# A nanobody against a Rhodoblastus acyl-CoA-binding protein

The target is the acyl-CoA-binding protein of an unclassified Rhodoblastus.

Target sequence: MDEIARHFDEVVARIKALPANGPAQPSNELKLALYGLFRQARDGDVHGDKPGVFDLVGKFKYDAWARNRGMSKDEAMRAYVALAESFARDHGVTL

Starting nanobody, numbered sequentially along the chain: QVQLVESGGGLVQPGGSLRLSCAASGFTLSSYFINWYRQVPGQGLEWVTSILFRNITLYADSVKGRFTVSRDNPKSTVSLQMNSLKPEDTGVYYCMAYSILETGIEHWGQGTQVTVSS

The predicted pose of the binder on its target:
Amino acid sequence: MDEIARHFDEVVARIKALPANGPAQPSNELKLALYGLFRQARDGDVHGDKPGVFDLVGKFKYDAWARNRGMSKDEAMRAYVALAESFARDHGVTL
Amino acid sequence: QVQLVESGGGLVQPGGSLRLSCAASGFTLSSYFINWYRQVPGQGLEWVTSILFRNITLYADSVKGRFTVSRDNPKSTVSLQMNSLKPEDTGVYYCMAYSILETGIEHWGQGTQVTVSS
């Protein structure tokens, strides 16, 4: 396990551990961007069936992932960390 | 009508520099994320760089340290400064804009050719 993947896993866990009703919750836009980078980091380029026309949440998630196509998994891990750390600085949160 | 137009491509020697521009019209550029891609001959589309909200910039490993992306929201333009160019940087460069709050829509330019050759 390399340091990039270890750091990425730590940051993911800390983002997920943020209190649901706390003052430092990511916006929906940030949540989608982080989700897309997480999927790229974990699963690589977008694949699988597109969500059905009435699954709006699924469509947003699919698109958020798809827009990162071409990033390597390591690049996506570093991008996720960079984005999450930028959010943390804005809210005085340690990740 | 939403449009993106790339410019600034050309022929350059290895080690040289080019500055690409992506001009946006028909939408508020500051509300959009920008990706640069390149189409390399014989290969698929390759991600090069992104600008996210808060001007967070991301670079592919192959270009990090050599390329710099920036945006000028008042002028509705994005620039890609490419230094220390290599033959493997040859390709058609596209800018793409999207909003994370839209589904099924990506706004692509027509592309600009970059050729790095002796």
């Amino acid at each position: 396990m390399d340091e990039i993947a270890r750091h990425f896993d730590e940051v993911v866990a800390r983002i997920k551990a943020l209190p649901a009703n706390g003052p430092a919750q990511p916006s929906n836009e940030l949540k989608l961007a982080l989700y897309g980078l997480f999927r790229q980091a974990r699963d690589g380029d977008v694949h699988g069936d597109k969500p059905g026309v009435f699954d709006l949440v699924g469509k947003f998630k699919y698109d958020a992932w798809a827009r990162n196509r071409g990033m390597s998994k390591d690049e996506a891990m570093r991008a996720y960390v960079a984005l999450a750390e930028s959010f943390a600085r804005d809210h005085g949160v340690t990740l | 009508q939403v449009q993106l137009v790339e410019s600034g491509g050309g022929l350059v020697q290895p080690g040289g520099s080019l500055r690409l521009s992506c001009a946006a019209s028909g939408f508020t550029l500051s509300s959009y994320f920008i990706n640069w891609y390149r189409q390399v001959p014989g290969q698929g589309l390759e991600w090069v760089t992104s600008i996210l909200f808060r001007n967070i910039t991301l670079y592919a490993d192959s270009v990090k340290g050599r390329f710099t992306v920036s945006r000028d929201n008042p002028k509705s333009t994005v620039s890609l400064q490419m230094n220390s160019l290599k033959p493997e940087d040859t390709g058609v460069y596209y800018c793409m804009a999207y909003s994370i709050l839209e589904t099924g829509i990506e706004h692509w330019g027509q592309g600009t050719q970059v050729t790095v050759s002796s």

All structures and binding effects here are model predictions, and experiments might show otherwise.

## CDR3 and CDR2 along the target helices

Round 1 applies Ser99Gly+Leu101Phe to the starting nanobody, the initial reference. Ser99 makes a backbone hydrogen bond to target Arg67, and Leu101 rests against target Glu29. The variant underperforms badly in silico. It has no reliable placement on the target; added flexibility or added bulk could be responsible.

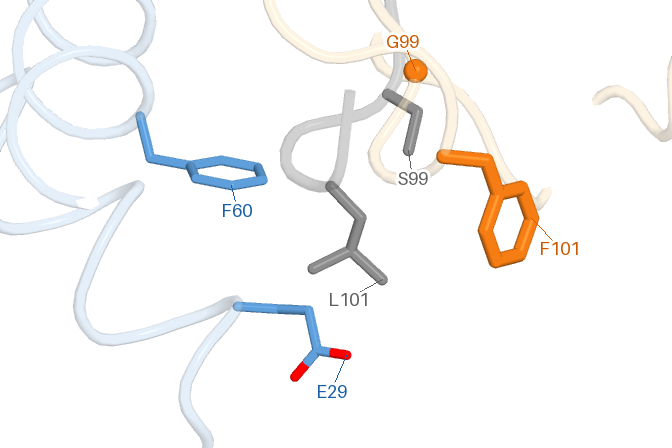
Ser99Gly+Leu101Phe overlaid on the reference pose near target Glu29 and Phe60, with old side chains gray, new ones orange and target residues blue. Only one of the repeated predictions is pictured each time, with dashes for its possible hydrogen bonds; some don't hold up in repeat predictions, and the text doesn't count them.

Round 2 combines Ile56Ser+Gly104Trp. Ile56 lies against target Leu83 and Ser86, while Gly104 forms a backbone hydrogen bond to target Asp63. In silico the pair underperforms by a wide margin, and its binding mode is uncertain. Serine gives up hydrophobic surface and tryptophan may crowd the loop, but their effects cannot be separated.

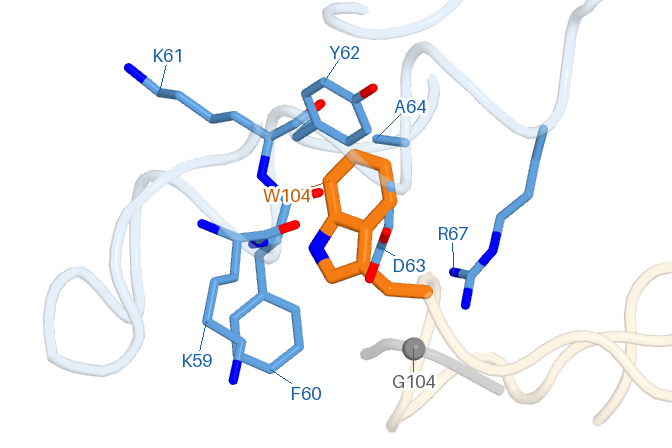
Gly104Trp overlaid on the reference pose, beside target Lys59 through Ala64 and Arg67.

In round 3, Tyr98Leu replaces a ring that leans on target Arg67. This design underperforms severely in silico. No dependable complex emerges, suggesting that a branched hydrocarbon cannot stand in for a flat aromatic face against arginine.

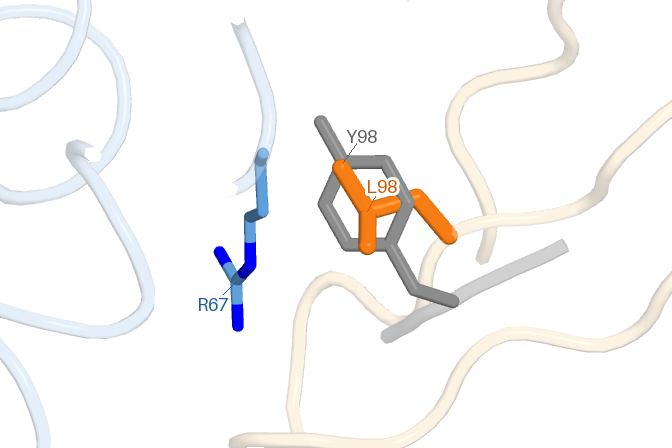
Tyr98Leu beside target Arg67.

Round 4 changes the same neighbor of target Arg67 with Tyr98Lys. The variant greatly underperforms in silico, again without a trustworthy pose. Lysine lacks the ring too, and its positive charge may repel the arginine.

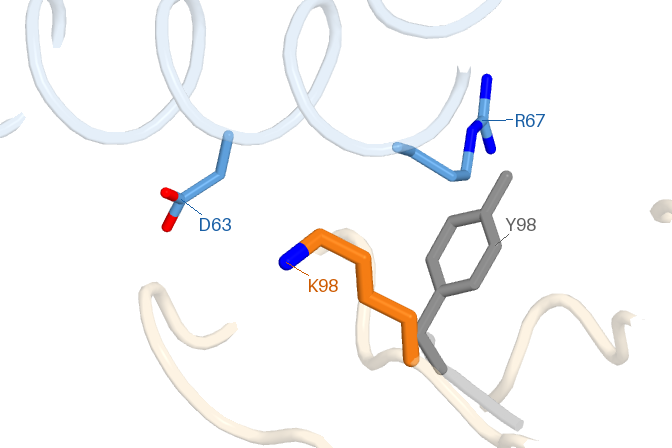
Tyr98Lys with target Asp63 and Arg67.

Round 5 brings Ile56Asn+Thr103Glu. Ile56 contacts target Leu83 and Ser86, and Thr103 contacts target Lys59 and Phe60. Together the edits underperform heavily in silico, leaving the docking unresolved. Asparagine may suit the leucine poorly, or glutamate may be repelled by nearby target Asp63.

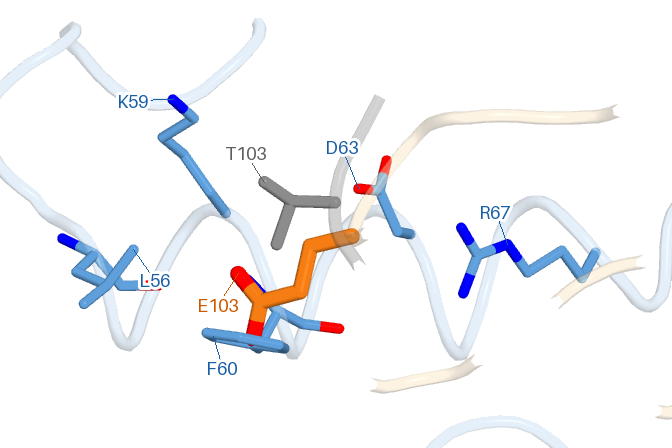
Thr103Glu overlaid on the reference pose, among target Leu56, Lys59, Phe60, Asp63 and Arg67.

## Around target Leu83, Phe60 and Ala64

Round 6 makes Leu52Tyr in CDR2, where the leucine only grazes target Leu83. The edit outperforms the reference in silico and is carried forward. Tyr52 settles against Leu83 and hydrogen-bonds to target Asn68. Elsewhere, binder Glu106 gains contact with target Arg67, while binder Ser99 loses its bond to that residue. The larger ring probably fills space that leucine leaves empty.

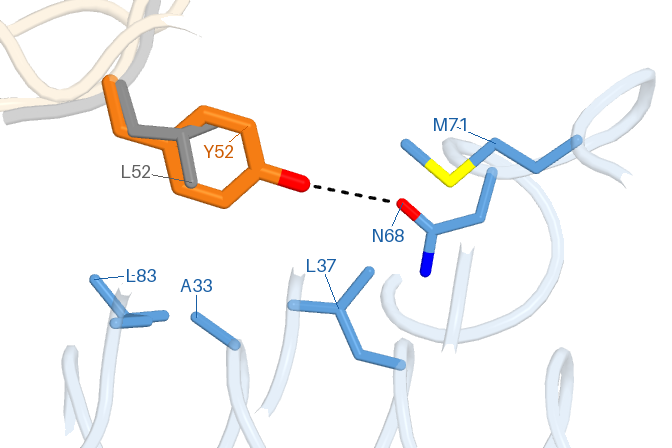
Leu52Tyr among target Ala33, Leu37, Asn68, Met71 and Leu83.

Round 7 tests Thr103Met, replacing the threonine against target Lys59 and Phe60. It underperforms markedly in silico. Methionine keeps both contacts and reaches target Leu56, but binder Ile100 parts from target Ala64 and binder Glu106 from target Arg67. The long side chain may gain its reach by unseating the rest of CDR3.

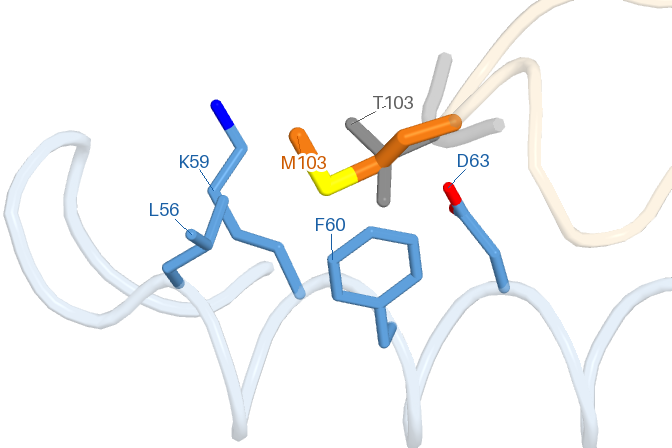
Thr103Met with target Leu56, Lys59, Phe60 and Asp63.

In round 8, Ile100Tyr alters a residue touching target Glu29, Leu32 and Ala64. The design matches the reference in silico and is not kept. Tyrosine retains those contacts and adds target Ala33. Binder Tyr52 and Phe53 also gain contacts, while binder Glu106 loses its contact with target Arg67. There seems to be room for a ring, with no net benefit here.

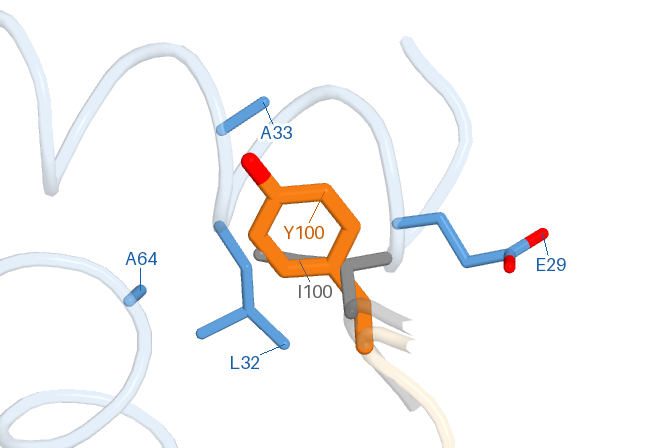
Ile100Tyr against target Glu29, Leu32, Ala33 and Ala64.

Round 9 introduces Tyr52Arg, removing the tyrosine that meets target Asn68 and Leu83. In silico it underperforms drastically, with no credible docking. Leucine and tyrosine both fit this largely hydrophobic site, so burying a charge there is the likely cost.

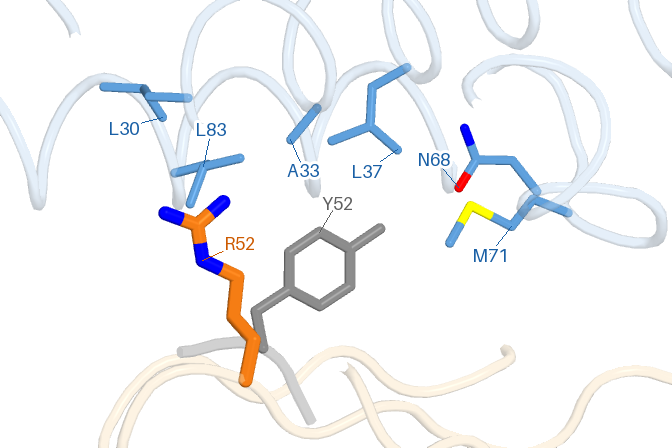
Tyr52Arg overlaid on the reference pose, among target Leu30, Ala33, Leu37, Asn68, Met71 and Leu83.

Round 10 applies Glu102Val to a residue that only brushes target Phe60, Asp63 and Arg67. The result is level with the reference in silico, and glutamate stays. Val102 forms a backbone hydrogen bond to Arg67, an interaction that needs no particular side chain.

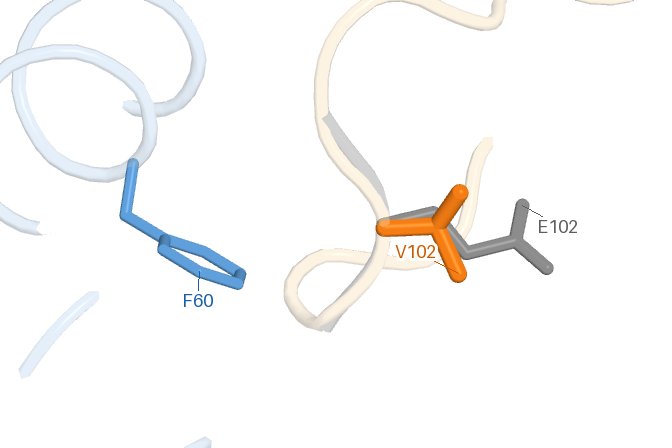
Glu102Val near target Phe60.

## CDR2 and the target helix from Ala79 to Asp90

Round 11 makes Leu58Tyr, where the leucine covers target Ala79. It performs on a par with the reference in silico and is set aside. Tyrosine keeps that contact and hydrogen-bonds to the Ala79 backbone, perhaps gaining little over the bond to water it would replace.

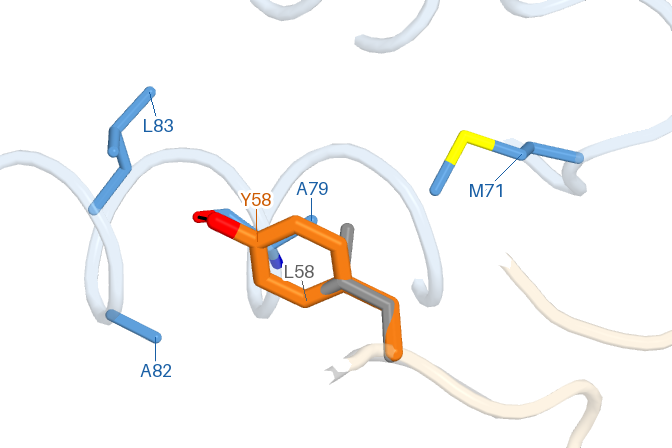
Leu58Tyr with target Met71, Ala79, Ala82 and Leu83.

Round 12 changes the same leucine over target Ala79 with Leu58Val. This variant outperforms in silico and becomes the reference. Valine still touches Ala79, and binder Ile56 now reaches target Ala82, although the bond from binder Tyr52 to target Asn68 is lost. A shorter side chain may let CDR2 sit closer to the helix.

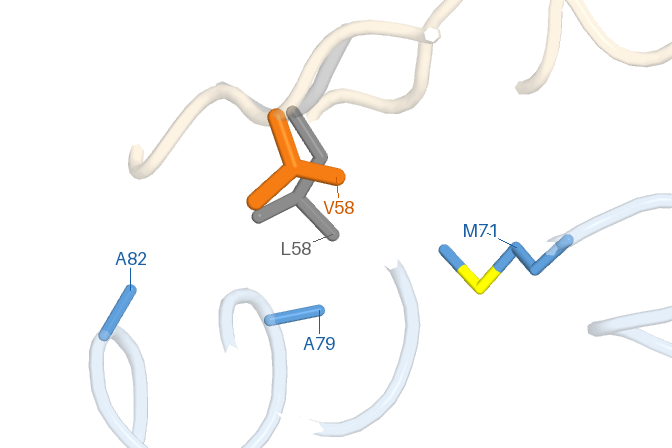
Leu58Val with target Met71, Ala79 and Ala82.

In round 13, Arg54Asn replaces an arginine that forms a salt bridge with target Asp90. The design underperforms in silico. Asparagine merely skims target Leu83 and Ser86, and a new contact between binder Tyr52 and target Leu37 does not compensate. Losing the charge pair is the likely reason.

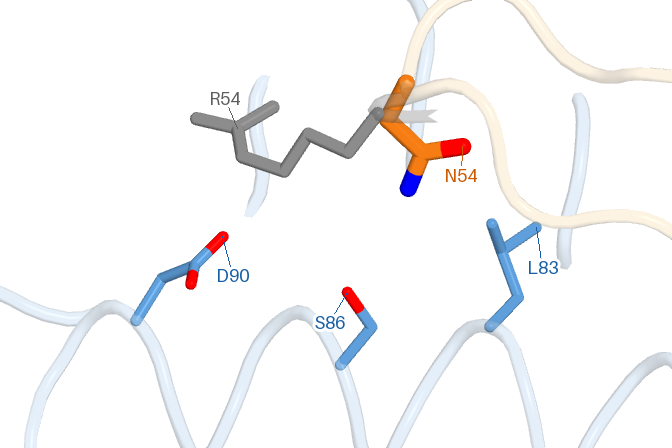
Arg54Asn near target Leu83, Ser86 and Asp90.

## The CDR loops across the helical face

Round 14 joins Ile100Tyr+Thr103Pro. Ile100 touches target Glu29, Leu32 and Ala64, and Thr103 touches target Lys59 and Phe60. The combination outperforms the reference in silico, and both edits are retained. Tyr100 trades Glu29 for target Ala33, while Pro103 adds target Asp63 to the threonine's contacts. Binder Tyr52 regains its bond to target Asn68 and meets target Leu37 and Met71, though binder Ile56 leaves target Ala82 and binder Glu106 leaves target Arg67.

Compact proline may stiffen CDR3 in a useful shape. Ile100Tyr alone was neutral on an earlier reference, but proline is never tested alone, so the gain belongs to the pair.

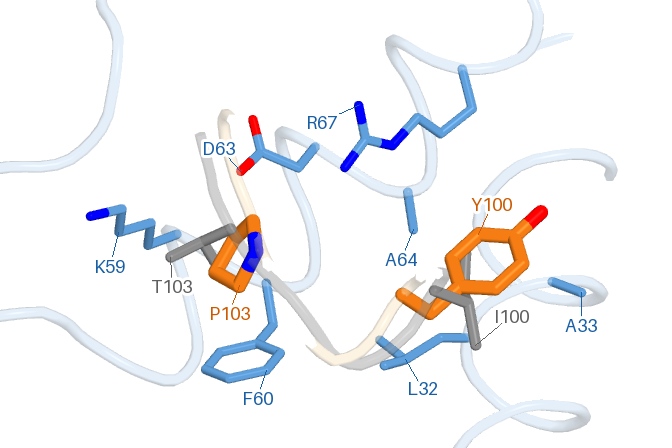
Ile100Tyr+Thr103Pro with target Leu32, Ala33, Lys59, Phe60, Asp63, Ala64 and Arg67.

Round 15 tries Ile56Val at the contact with target Leu83 and Ser86. In silico it ties with the reference, which stands. Valine holds Leu83 and exchanges Ser86 for target Ala82, while binder Phe53 also meets Leu83. Either branched hydrophobic residue appears adequate.

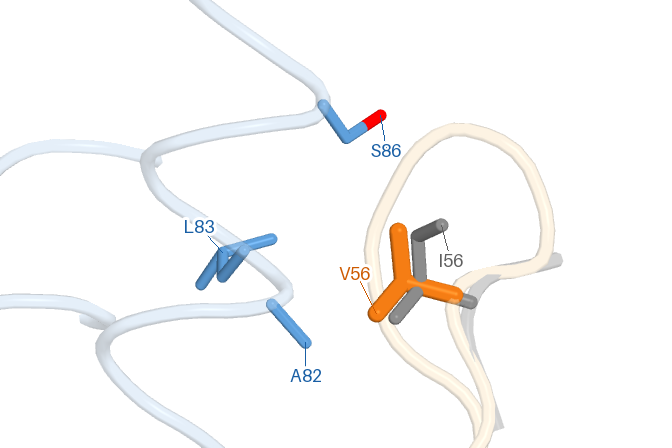
Ile56Val against target Ala82, Leu83 and Ser86.

Round 16 pairs Ser30Gly+Ile34Val, at CDR1 positions with no persistent target contact. Performance in silico is essentially unchanged, and neither edit is kept. The new residues also stay clear of the target, which probably explains the result, despite small contact shifts in CDR2 and CDR3.

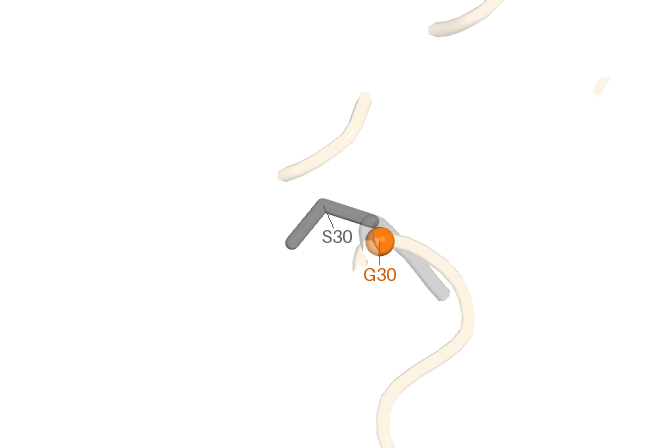
Ser30Gly, with no target residue close enough to draw.

Round 17 applies Ile34Val+Glu102Arg. Ile34 has no lasting target contact, and Glu102 now makes a backbone hydrogen bond to target Arg67. The variant is comparable to the reference in silico and is not adopted. Val34 remains away from the interface, Arg102 only grazes Arg67, and binder Ser99 loses its backbone bond there. Tolerance of reversed charge suggests that side chain 102 contributes little.

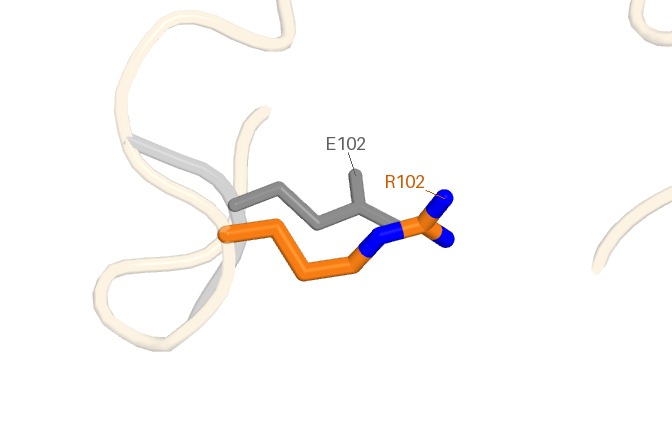
Glu102Arg, with no target residue close enough to draw.

Round 18 makes Tyr98Glu, replacing the ring against target Arg67. It underperforms sharply in silico, and no reliable pose is found. Although glutamate could in principle pair with arginine, it fares like leucine and lysine. The common loss is the tyrosine ring, which may support both this contact and the shape of CDR3.

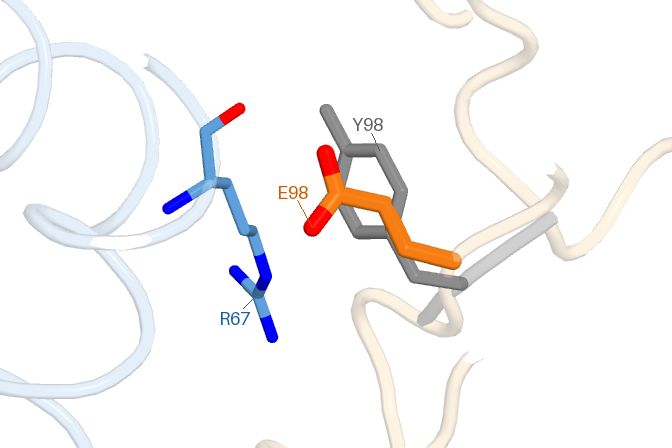
Tyr98Glu beside target Arg67.

## What the target asks of a binder

The best design carries Leu52Tyr+Leu58Val+Ile100Tyr+Thr103Pro. It outperforms the starting nanobody by a large margin in silico, with a confidently predicted interface.

Its sequence: QVQLVESGGGLVQPGGSLRLSCAASGFTLSSYFINWYRQVPGQGLEWVTSIYFRNITVYADSVKGRFTVSRDNPKSTVSLQMNSLKPEDTGVYYCMAYSYLEPGIEHWGQGTQVTVSS

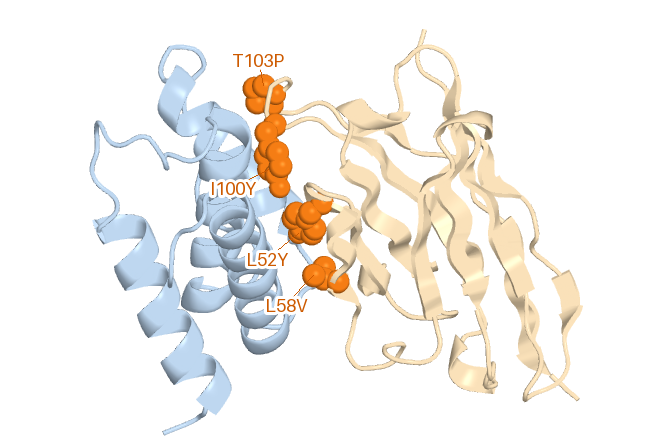
The final complex, with the target pale blue, the binder pale orange and side chains that differ from the start as orange spheres.

The predictions favor a binder organized around target Arg67, with Tyr98 against it and backbone-mediated hydrogen bonds from binder Asn35 and CDR3. Elsewhere in CDR3, they favor Tyr100 over target Leu32, Ala33 and Ala64 together with Pro103 against target Lys59, Phe60 and Asp63. Binder positions 30, 34 and 102 tolerate the changes tried.

In CDR2, the predictions favor tyrosine at 52 among target Leu37, Asn68, Met71 and Leu83, and arginine at 54 opposite target Asp90. They also favor a branched hydrophobic residue at 56 on target Leu83 and a small one at 58 over target Ala79. In the framework, binder Trp47 meets target Gly70, Met71 and Glu75, and binder Asp61 pairs with target Arg78, though neither is tested by an edit.

The predictions argue against replacing Tyr98 or Arg54, placing a positive charge at 52, or putting long methionine at 103. Polar residues at 56, glutamate at 103, glycine at 99 and aromatic bulk at 101 or 104 are also suspect, but each is seen only alongside another edit.